The target is a PH domain-containing protein: MSGFSDFLKKKKDENQQEEVNWNHIKADWLQQVKFFMNQIEAWLHTAKKNRIIEIKEKNITLQEEHLGLYDAPSLVLAIEKEEIKIQPIGRLIIGAKGRVDIISSYDKYIVLYLDGREWVYRKETDNGKFTDFTKENFEKILEDLL

The starting antibody Fv has heavy (HC) and light (LC) chains, each numbered sequentially: VH: QVQLVQSGAEVKKPGSSVKVSCKASGGSISKYVISWVRQAPGQGLEWMGWILSSWGLANYAQKFQGRVIITADESSNTAYMELNSLKSEDTAVYYCAKLAGEVDENGRGELGPGFDIWGQGTMVTVSS VL: DIVLTQTPLSLPVSLGDQASISCRSSQSVLDSNGYSFPHWYLQKPGQSPKLLIYKISNRASGVPDRFSGSGSGTDFTLKISRVEAEDLGVYFCSQERNGITVTFGAGTKLELK

Structure prediction before any mutation:
Amino acid sequence: MSGFSDFLKKKKDENQQEEVNWNHIKADWLQQVKFFMNQIEAWLHTAKKNRIIEIKEKNITLQEEHLGLYDAPSLVLAIEKEEIKIQPIGRLIIGAKGRVDIISSYDKYIVLYLDGREWVYRKETDNGKFTDFTKENFEKILEDLL
Amino acid sequence: QVQLVQSGAEVKKPGSSVKVSCKASGGSISKYVISWVRQAPGQGLEWMGWILSSWGLANYAQKFQGRVIITADESSNTAYMELNSLKSEDTAVYYCAKLAGEVDENGRGELGPGFDIWGQGTMVTVSS
Amino acid sequence: DIVLTQTPLSLPVSLGDQASISCRSSQSVLDSNGYSFPHWYLQKPGQSPKLLIYKISNRASGVPDRFSGSGSGTDFTLKISRVEAEDLGVYFCSQERNGITVTFGAGTKLELK
């Protein structure tokens, strides 16, 4: 130990090496999750209006390294006797800018937010390529989960 | 201890394709991000793309979009890079490299740890 | 696209010299749209690249204390306090963005005078 002065310098250098604005990353992620959930609700508008689907908006609590403890939007779809949860998993996902899962009692679909503001998905049990997340494909997901 | 062992050198004609293999040992390829990087003679490193095989997620550098296909076979613990429509400019050493650490079932891993394990390289020569 | 500019491209040294290599990114690592981490690799003649420094200043396993990295924003520096023969080769900076894309600098050849 070359002295207390060296300790303080090392600590300062370590702090200056923190380049990432984690609060901004979290805020942007939460905005994208909100947009995603709003899109789902828009796609289901007619079904909700006709009482085929009930939609419950809920917050869930996430904990992620660097982002801390935070609340994020989620949806619960009640369709007949089934419940489908649409839940953010986290922002700090290798290869993606966030993950949302669509979950039934039996199966799970993984939805990823990629660069360029696109969402892609696949079924958890598939090892196939991810596919664009569209209204049509979301409807196919619901058909599979129900 | 994880190791990446690549297939042997290849000599190809223009217009053909090459498929280079990268076999992992000491760990499961399904838990790794495997990247492909090439180096033309006397040149720098050029990133081509990567795969996270457990999710079937691959991404490609724009320069190679449409010509490169990166795949993995979890049963053989092997990643592959196929480059189509070869030109003499594709003459290079092709490396596979693994992102440090593992990626869990939720897609989480250490952020920005760099590529810690590299294959030995595969020389691909494209000549008429 | 992110461009990494290394200077110098060639750095002749005598053994025992201090050496300094710069890397400048066309885009700040404070990109609000994601996280980006600069790294340094060493490629010795006839060998695969090896990770030297990750996340600006962290030495990879087995890397001697004579190697140090520093920087912020767009400017990053690799320093060798006392060059040894085993340090000769080509040094590449790189940048990983969200684990999705990777960019390399053109390289700096550290070679004997």
């Amino acid at each position: 130990m070359s002295g207390f002065s060296d300790f303080l310098k090392k600590k300062k250098d370590e702090n200056q090496q923190e380049e990432v604005n984690w609060n901004h990353i979290k805020a942007d992620w939460l905005q994208q999750v909100k947009f995603f959930m709003n899109q789902i609700e828009a796609w289901l508008h007619t079904a909700k209006k006709n009482r085929i689907i009930e939609i419950k908006e809920k917050n869930i609590t996430l904990q992620e390294e660097h982002l801390g403890l935070y609340d994020a939007p989620s949806l619960v779809l009640a369709i007949e006797k089934e419940e489908i949860k649409i839940q953010p998993i986290g922002r700090l996902i290798i290869g993606a800018k966030g993950r949302v899962d669509i979950i039934s009692s039996y199966d799970k679909y993984i939805v990823l937010y990629l660069d360029g503001r696109e969402w892609v998905y696949r079924k958890e049990t598939d090892n196939g390529k991810f596919t664009d997340f569209t209204k049509e494909n979301f409807e196919k997901i619901l058909e599979d989960l129900l | 201890q994880v190791q990446l062992v690549q297939s042997g050198a290849e000599v190809k004609k223009p217009g053909s394709s090459v498929k280079v293999s990268c076999k992992a040992s000491g760990g499961s390829i399904s838990k790794y991000v495997i990247s492909w990087v090439r180096q033309a003679p006397g040149q720098g490193l050029e990133w081509m793309g990567w795969i996270l095989s457990s999710w079937g997620l691959a991404n490609y550098a724009q320069k190679f979009q449409g010509r490169v296909i990166i795949t993995a076979d979890e049963s053989s613990n092997t990643a592959y890079m196929e480059l189509n429509s070869l030109k003499s400019e594709d003459t290079a050493v092709y490396y596979c490299a693994k992102l440090a650490g593992e990626v869990d079932e939720n897609g989480r891993g250490e952020l920005g740890p760099g590529f810690d394990i590299w294959g030995q390289g595969t020389m691909v020569t494209v000549s008429s | 696209d992110i461009v990494l500019t290394q200077t110098p491209l060639s750095l002749p040294v005598s053994l025992g010299d201090q050496a300094s290599i710069s890397c400048r990114s066309s885009q700040s690592v404070l990109d609000s749209n994601g996280y980006s981490f600069p790294h340094w690799y060493l490629q010795k003649p006839g060998q695969s690249p090896k990770l030297l420094i990750y996340k600006i200043s962290n030495r990879a396993s087995g890397v001697p204390d004579r190697f140090s990295g520093s920087g912020s924003g767009t400017d990053f520096t690799l320093k060798i306090s006392r060059v040894e023969a085993e340090d000769l080769g080509v040094y590449f900076c790189s940048q990983e963005r969200n684990g999705i894309t990777v960019t390399f600098g053109a390289g700096t050849k550290l070679e004997l005078k």

Every structure and outcome described here is a computed prediction rather than a measurement.

## Mutant 1: LC S32G

For the binder carrying LC S32G, predicted association with the target is on par with that of the starting design. The serine packs against target H24 and makes a backbone hydrogen bond to it, whereas glycine only grazes that residue. This contact therefore seems to contribute little. The starting sequence remains the working design.

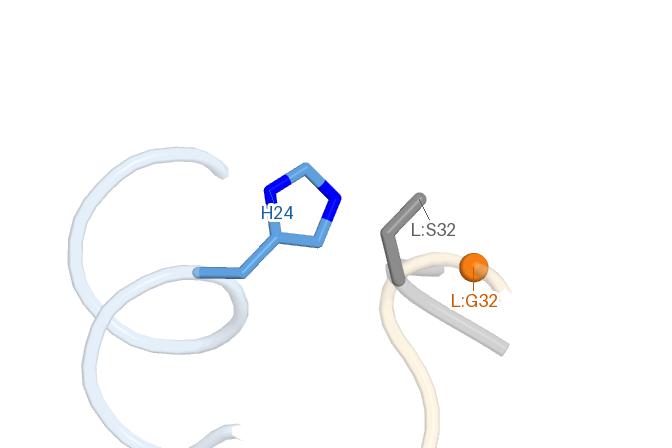
LC S32G beside target H24, with the old side chain in gray, the new in orange and the target in blue. Each close-up shows one of several predicted models, with close polar atoms joined by dashes; the text counts only contacts that most of the models share.

## Mutant 2: HC G107Y and LC S57Q

It would seem that HC G107Y with LC S57Q leaves predicted affinity lower. The tyrosine keeps glycine's main-chain hydrogen bond with target I94 and adds packing against target R99 and I110, but HC V103 loses its contact with I94. The glutamine gives up serine's hydrogen bond to target Q17. Either mutation could be responsible, and neither is kept.

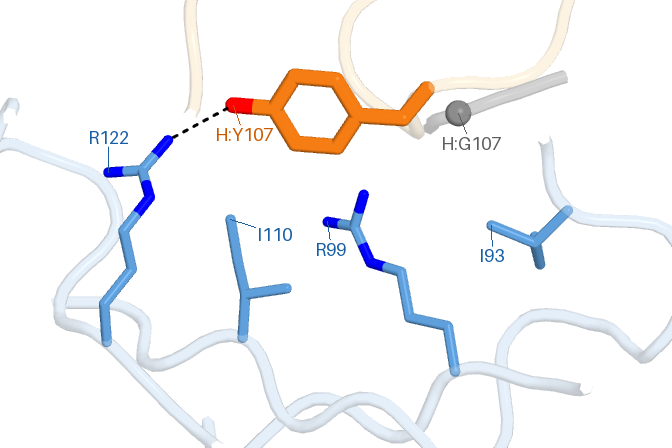
HC G107Y with target I93, R99, I110 and R122.

## Mutant 3: HC G109F

Next comes HC G109F, and predicted affinity worsens. Phenylalanine packs against target I94, which glycine only brushes, while LC V29 and LC L30 lose target E19 and LC Y35 loses target V20. The added bulk may disturb how the light chain sits. The glycine stays.

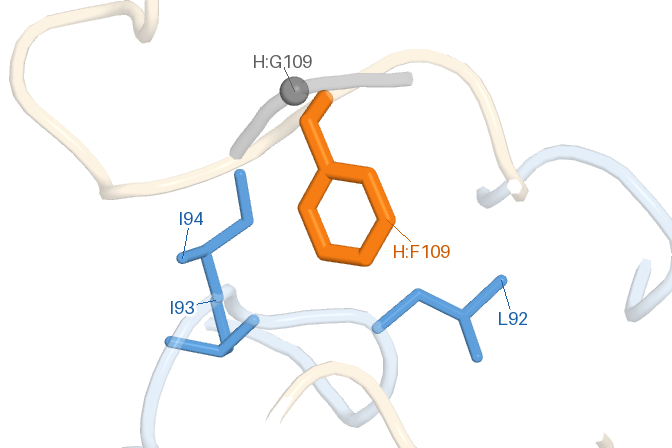
HC G109F with target L92, I93 and I94.

## Mutant 4: LC G34S

Consider LC G34S, which is predicted to improve binding. Like glycine, serine lies in only light contact with target I25 and R91, and it also brushes target K97. Elsewhere, HC E105 loses its backbone hydrogen bond to target R99. The contacts do not explain the gain, though serine might steady CDR-L1 by restricting its backbone. This mutant becomes the working design.

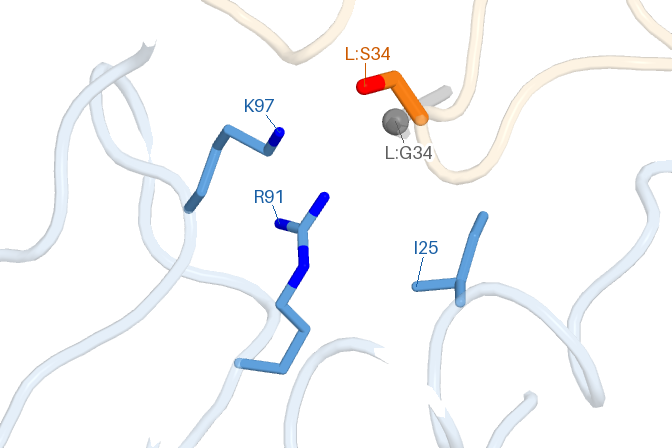
LC G34S with target I25, R91 and K97.

## Mutant 5: HC L57W and HC L111F

With HC L57W and HC L111F, modelled association is disfavored relative to the working design. Tryptophan extends leucine's contact with target G95 to L112, L114 and F130. Phenylalanine keeps target L92 but loses W22, and LC Y35 loses both. Disruption of this hydrophobic cluster may outweigh the new packing, and the pair is dropped.

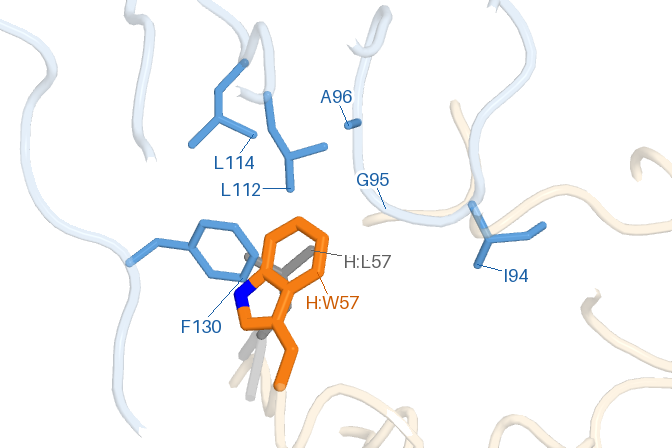
HC L57W with target G95, L112, L114, F130 and their neighbors.

## Mutant 6: HC R108S and LC F37E

It appears that HC R108S with LC F37E leaves computed affinity far lower. Serine loses arginine's salt bridge with target E64 and its hydrogen bond to the backbone of target I89. Glutamate rests against target V20 instead of W22, and the binder shifts on the target. Both the lost ion pair and a charge placed beside nonpolar residues are plausible costs. Neither mutation is retained.

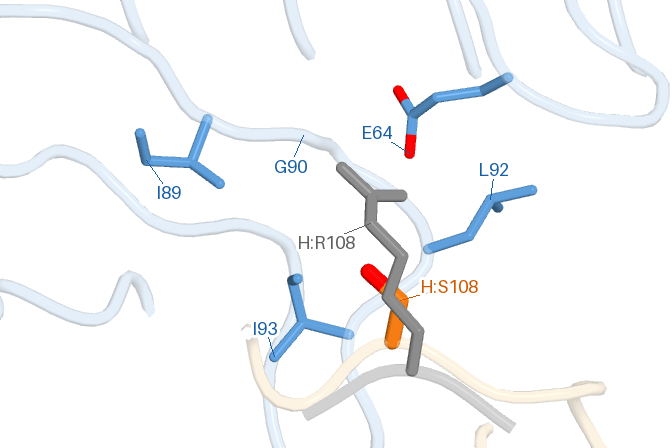
HC R108S with target E64, I89, G90, L92 and I93.

## Mutant 7: LC N33D and LC N98E

LC N33D and LC N98E enter together, and predicted affinity improves. Aspartate trades a hydrogen bond to target D28 for a salt bridge with target K97 and a backbone hydrogen bond to target R91. Glutamate turns asparagine's hydrogen bond with R91 into a salt bridge, and LC R97 now pairs with target D115.

Matching the target's basic residues seems to outweigh the like charge between LC D33 and target D28, although the share of each mutation is unknown. Both join LC G34S in the working design.

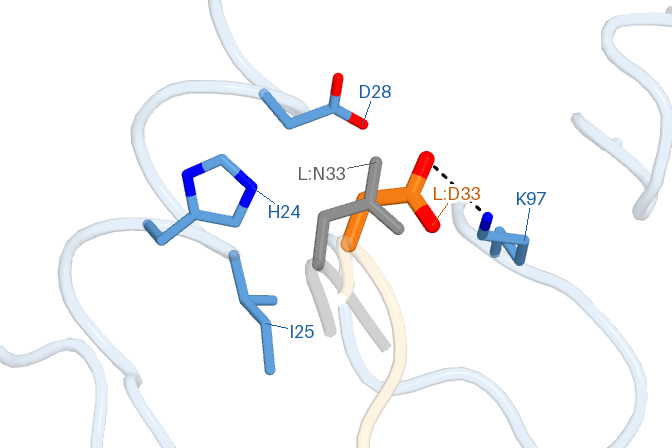
LC N33D with target H24, I25, D28 and K97.

## Mutant 8: HC E110I and LC S32Q

Consider HC E110I with LC S32Q, a pair expected to leave binding about the same. Before and after, HC position 110 only skims target I94, and LC position 32 only skims target H24 and I25. Such peripheral side chains apparently have little influence. The working design is unchanged.

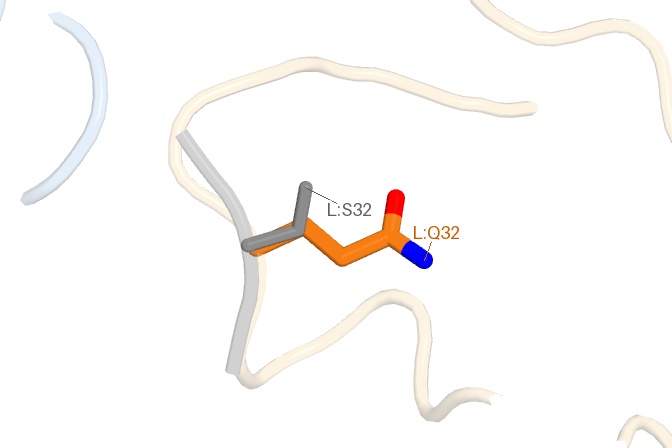
LC S32Q, with no target residue close enough to draw.

## Mutant 9: HC W55L and HC N106Y

For the binder carrying HC W55L and HC N106Y, predicted association is favored over the working design. Leucine gives up tryptophan's packing against target R99, I110 and L112, and makes a backbone hydrogen bond to target R122. Tyrosine keeps asparagine's backbone hydrogen bond to R99 while packing against both R99 and target I89, and HC L57 picks up L112.

An aromatic ring suits the flat guanidinium group of an arginine, so the tyrosine may take over part of the tryptophan's role. The two effects cannot be separated, and both mutations are carried forward.

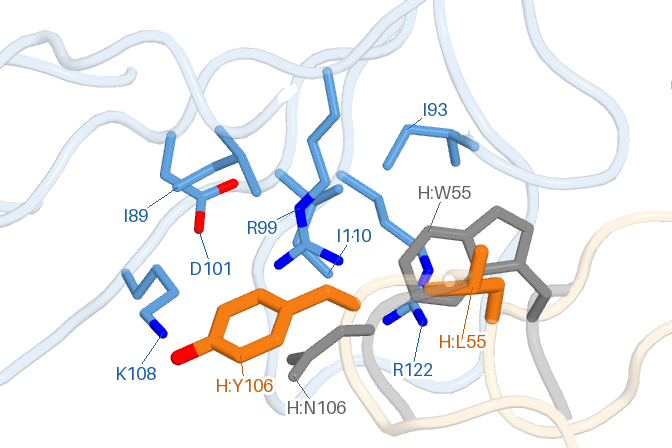
HC W55L and HC N106Y with target I89, R99, I110, R122 and their neighbors.

## Mutant 10: HC R108Y and LC Y35N

It would seem that HC R108Y with LC Y35N leaves predicted affinity much lower. In the working design, HC R108 makes only glancing contacts, whereas LC Y35 nestles against target V20, W22, I25 and L92. The mutant cannot be placed reliably on the target, so its contacts are unknown. Loss of the LC tyrosine is a likely contributor, but it is not isolated here. Both mutations are discarded.

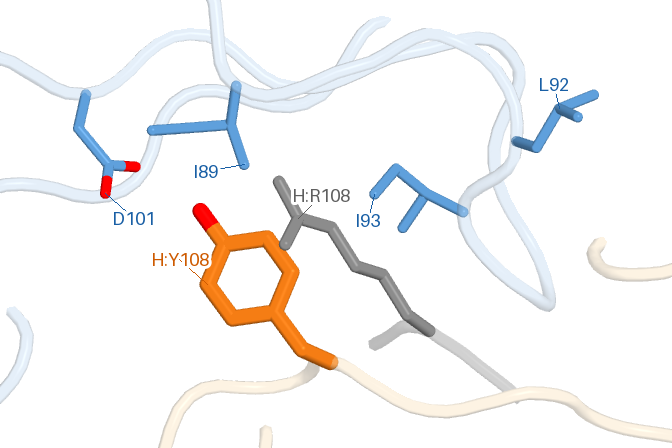
HC R108Y laid onto the earlier design's pose, with target I89, L92, I93 and D101.

## Mutant 11: LC F37L

The mutation here is LC F37L, and modelled affinity falls. Leucine contacts target V20 in place of W22, and LC Y35 loses target L92, just as in the mutant containing LC F37E. LC E98 also loses its main-chain hydrogen bond with target G95. Hydrophobicity alone seems insufficient, and the reach or flat face of the ring probably matters. The phenylalanine stays.

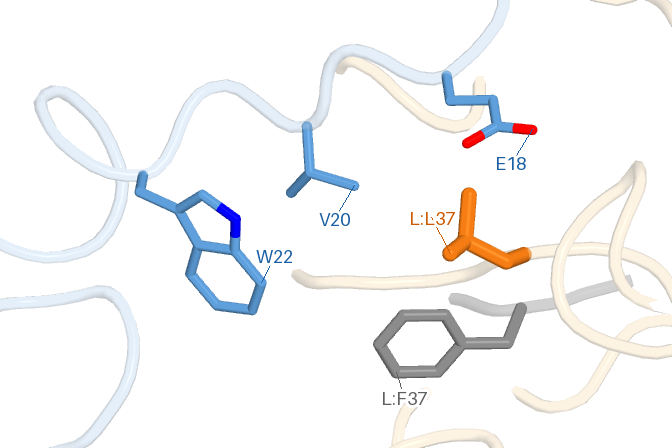
LC F37L with target E18, V20 and W22.

## Mutant 12: HC G109K and LC G99S

Consider HC G109K with LC G99S, which together are predicted to weaken binding. Both glycines lie at the edge of contact. Lysine now packs against target I94, while serine merely brushes target G95 and A96. LC R97 loses its salt bridge with target D115, and LC E98 its main-chain bond with G95. Either added side chain might unsettle CDR-L3, and neither is adopted.

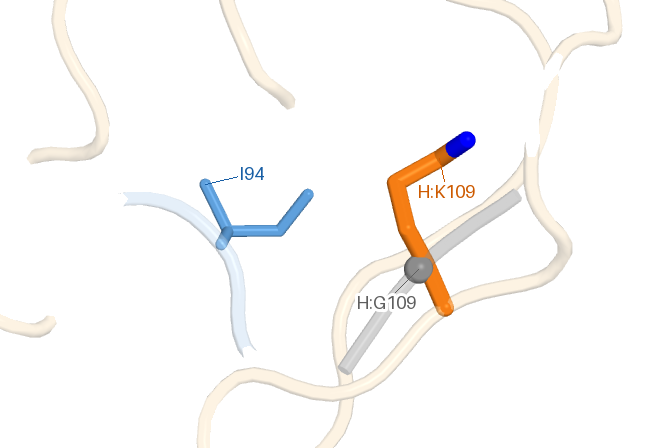
HC G109K beside target I94.

## Mutant 13: HC S54D

With HC S54D, computed association is on par with the working design. Serine and aspartate alike hardly reach target R122, and no salt bridge forms. A complementary charge evidently offers little when it is merely nearby. The serine is retained.

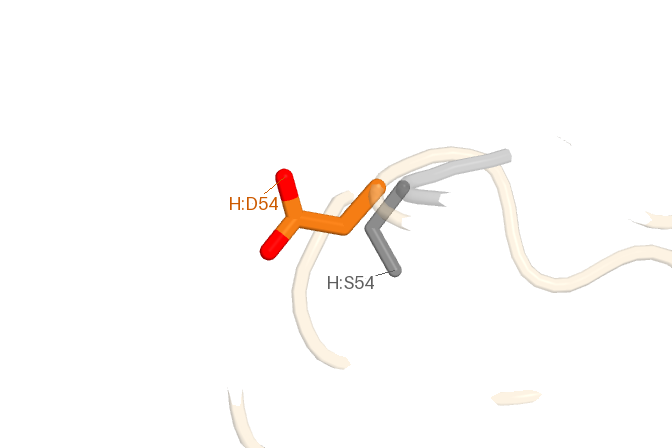
HC S54D, with no target residue near enough to show.

## Mutant 14: LC V29L and LC Y35N

It appears that LC V29L with LC Y35N leaves expected affinity lower. Leucine loses valine's contact with target V20. Asparagine only grazes V20 and I25, where tyrosine packs against these and target W22 and L92. LC F37 also loses W22, and LC D33 its salt bridge with target K97. The tyrosine may help organize CDR-L1, although the leucine could share the blame. The working design stands.

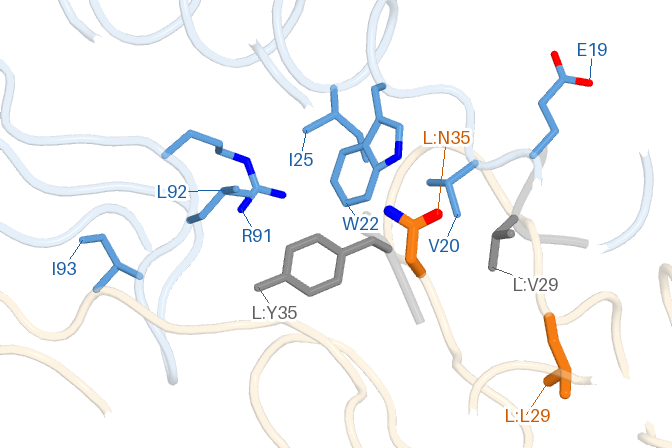
LC Y35N and LC V29L with target V20, W22, I25, L92 and their neighbors.

## Mutant 15: HC L55D and LC I100K

HC L55D is paired with LC I100K, and predicted affinity declines. Aspartate preserves the backbone hydrogen bond to target R122. Lysine still packs against target G95 and adds a hydrogen bond to the backbone of target L114. However, HC W50 loses its packing against G95, LC E98 its main-chain bond with G95, and LC R97 its salt bridge with target D115. These indirect losses may outweigh the gains, and neither mutation is kept.

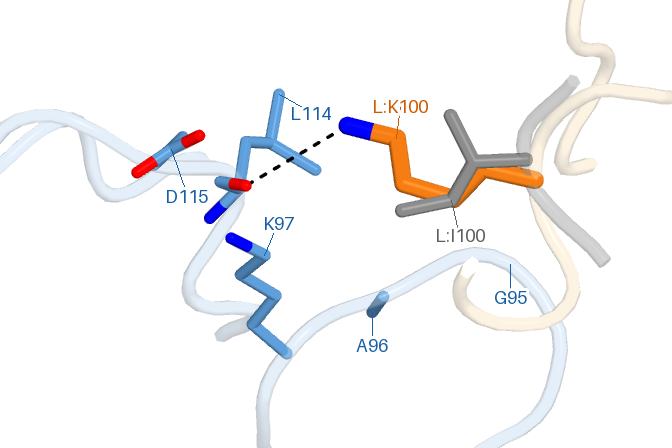
LC I100K with target G95, A96, K97, L114 and D115.

## What the predictions favor

The best design is mutant 9, which carries HC W55L and N106Y together with LC N33D, G34S and N98E. It is predicted to bind far better than the starting design, and its interface is modelled with confidence.

Final sequence: VH: QVQLVQSGAEVKKPGSSVKVSCKASGGSISKYVISWVRQAPGQGLEWMGWILSSLGLANYAQKFQGRVIITADESSNTAYMELNSLKSEDTAVYYCAKLAGEVDEYGRGELGPGFDIWGQGTMVTVSS VL: DIVLTQTPLSLPVSLGDQASISCRSSQSVLDSDSYSFPHWYLQKPGQSPKLLIYKISNRASGVPDRFSGSGSGTDFTLKISRVEAEDLGVYFCSQEREGITVTFGAGTKLELK

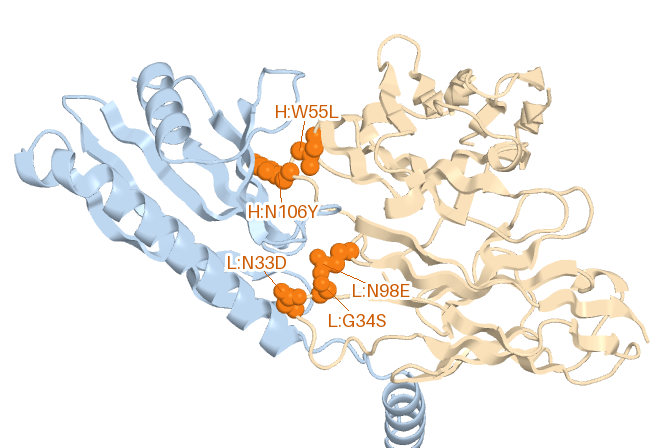
The final complex, with the target pale blue, the binder pale orange and the side chains that differ from the start as orange spheres.

The predictions favor a binder that surrounds the target loop from R91 to A96. HC L111 and HC V103 offer aliphatic surfaces to target L92 and I94, while HC W50, HC L57 and LC I100 cover target G95. HC G107 and LC E98 hydrogen-bond to the loop's backbone.

Beside this loop, aromatic rings at LC 35 and 37 suit the hydrophobic patch around target W22. Acidic residues at LC 33 and 98 are favored as a pair opposite target K97 and R91, with LC R97 facing target D115. Serine is preferred to glycine at LC 34, and tyrosine at HC 106, against target I89 and R99, is favored in combination with leucine at HC 55.

The predictions argue against replacing the rings at LC 35 and 37 or putting a large side chain at HC 109, and the substitutions tried at LC 32, HC 54 and HC 110 offer little. Added contact is best avoided when it comes at the expense of the existing packing around target W22 and L92 or the bonds to target G95 and D115.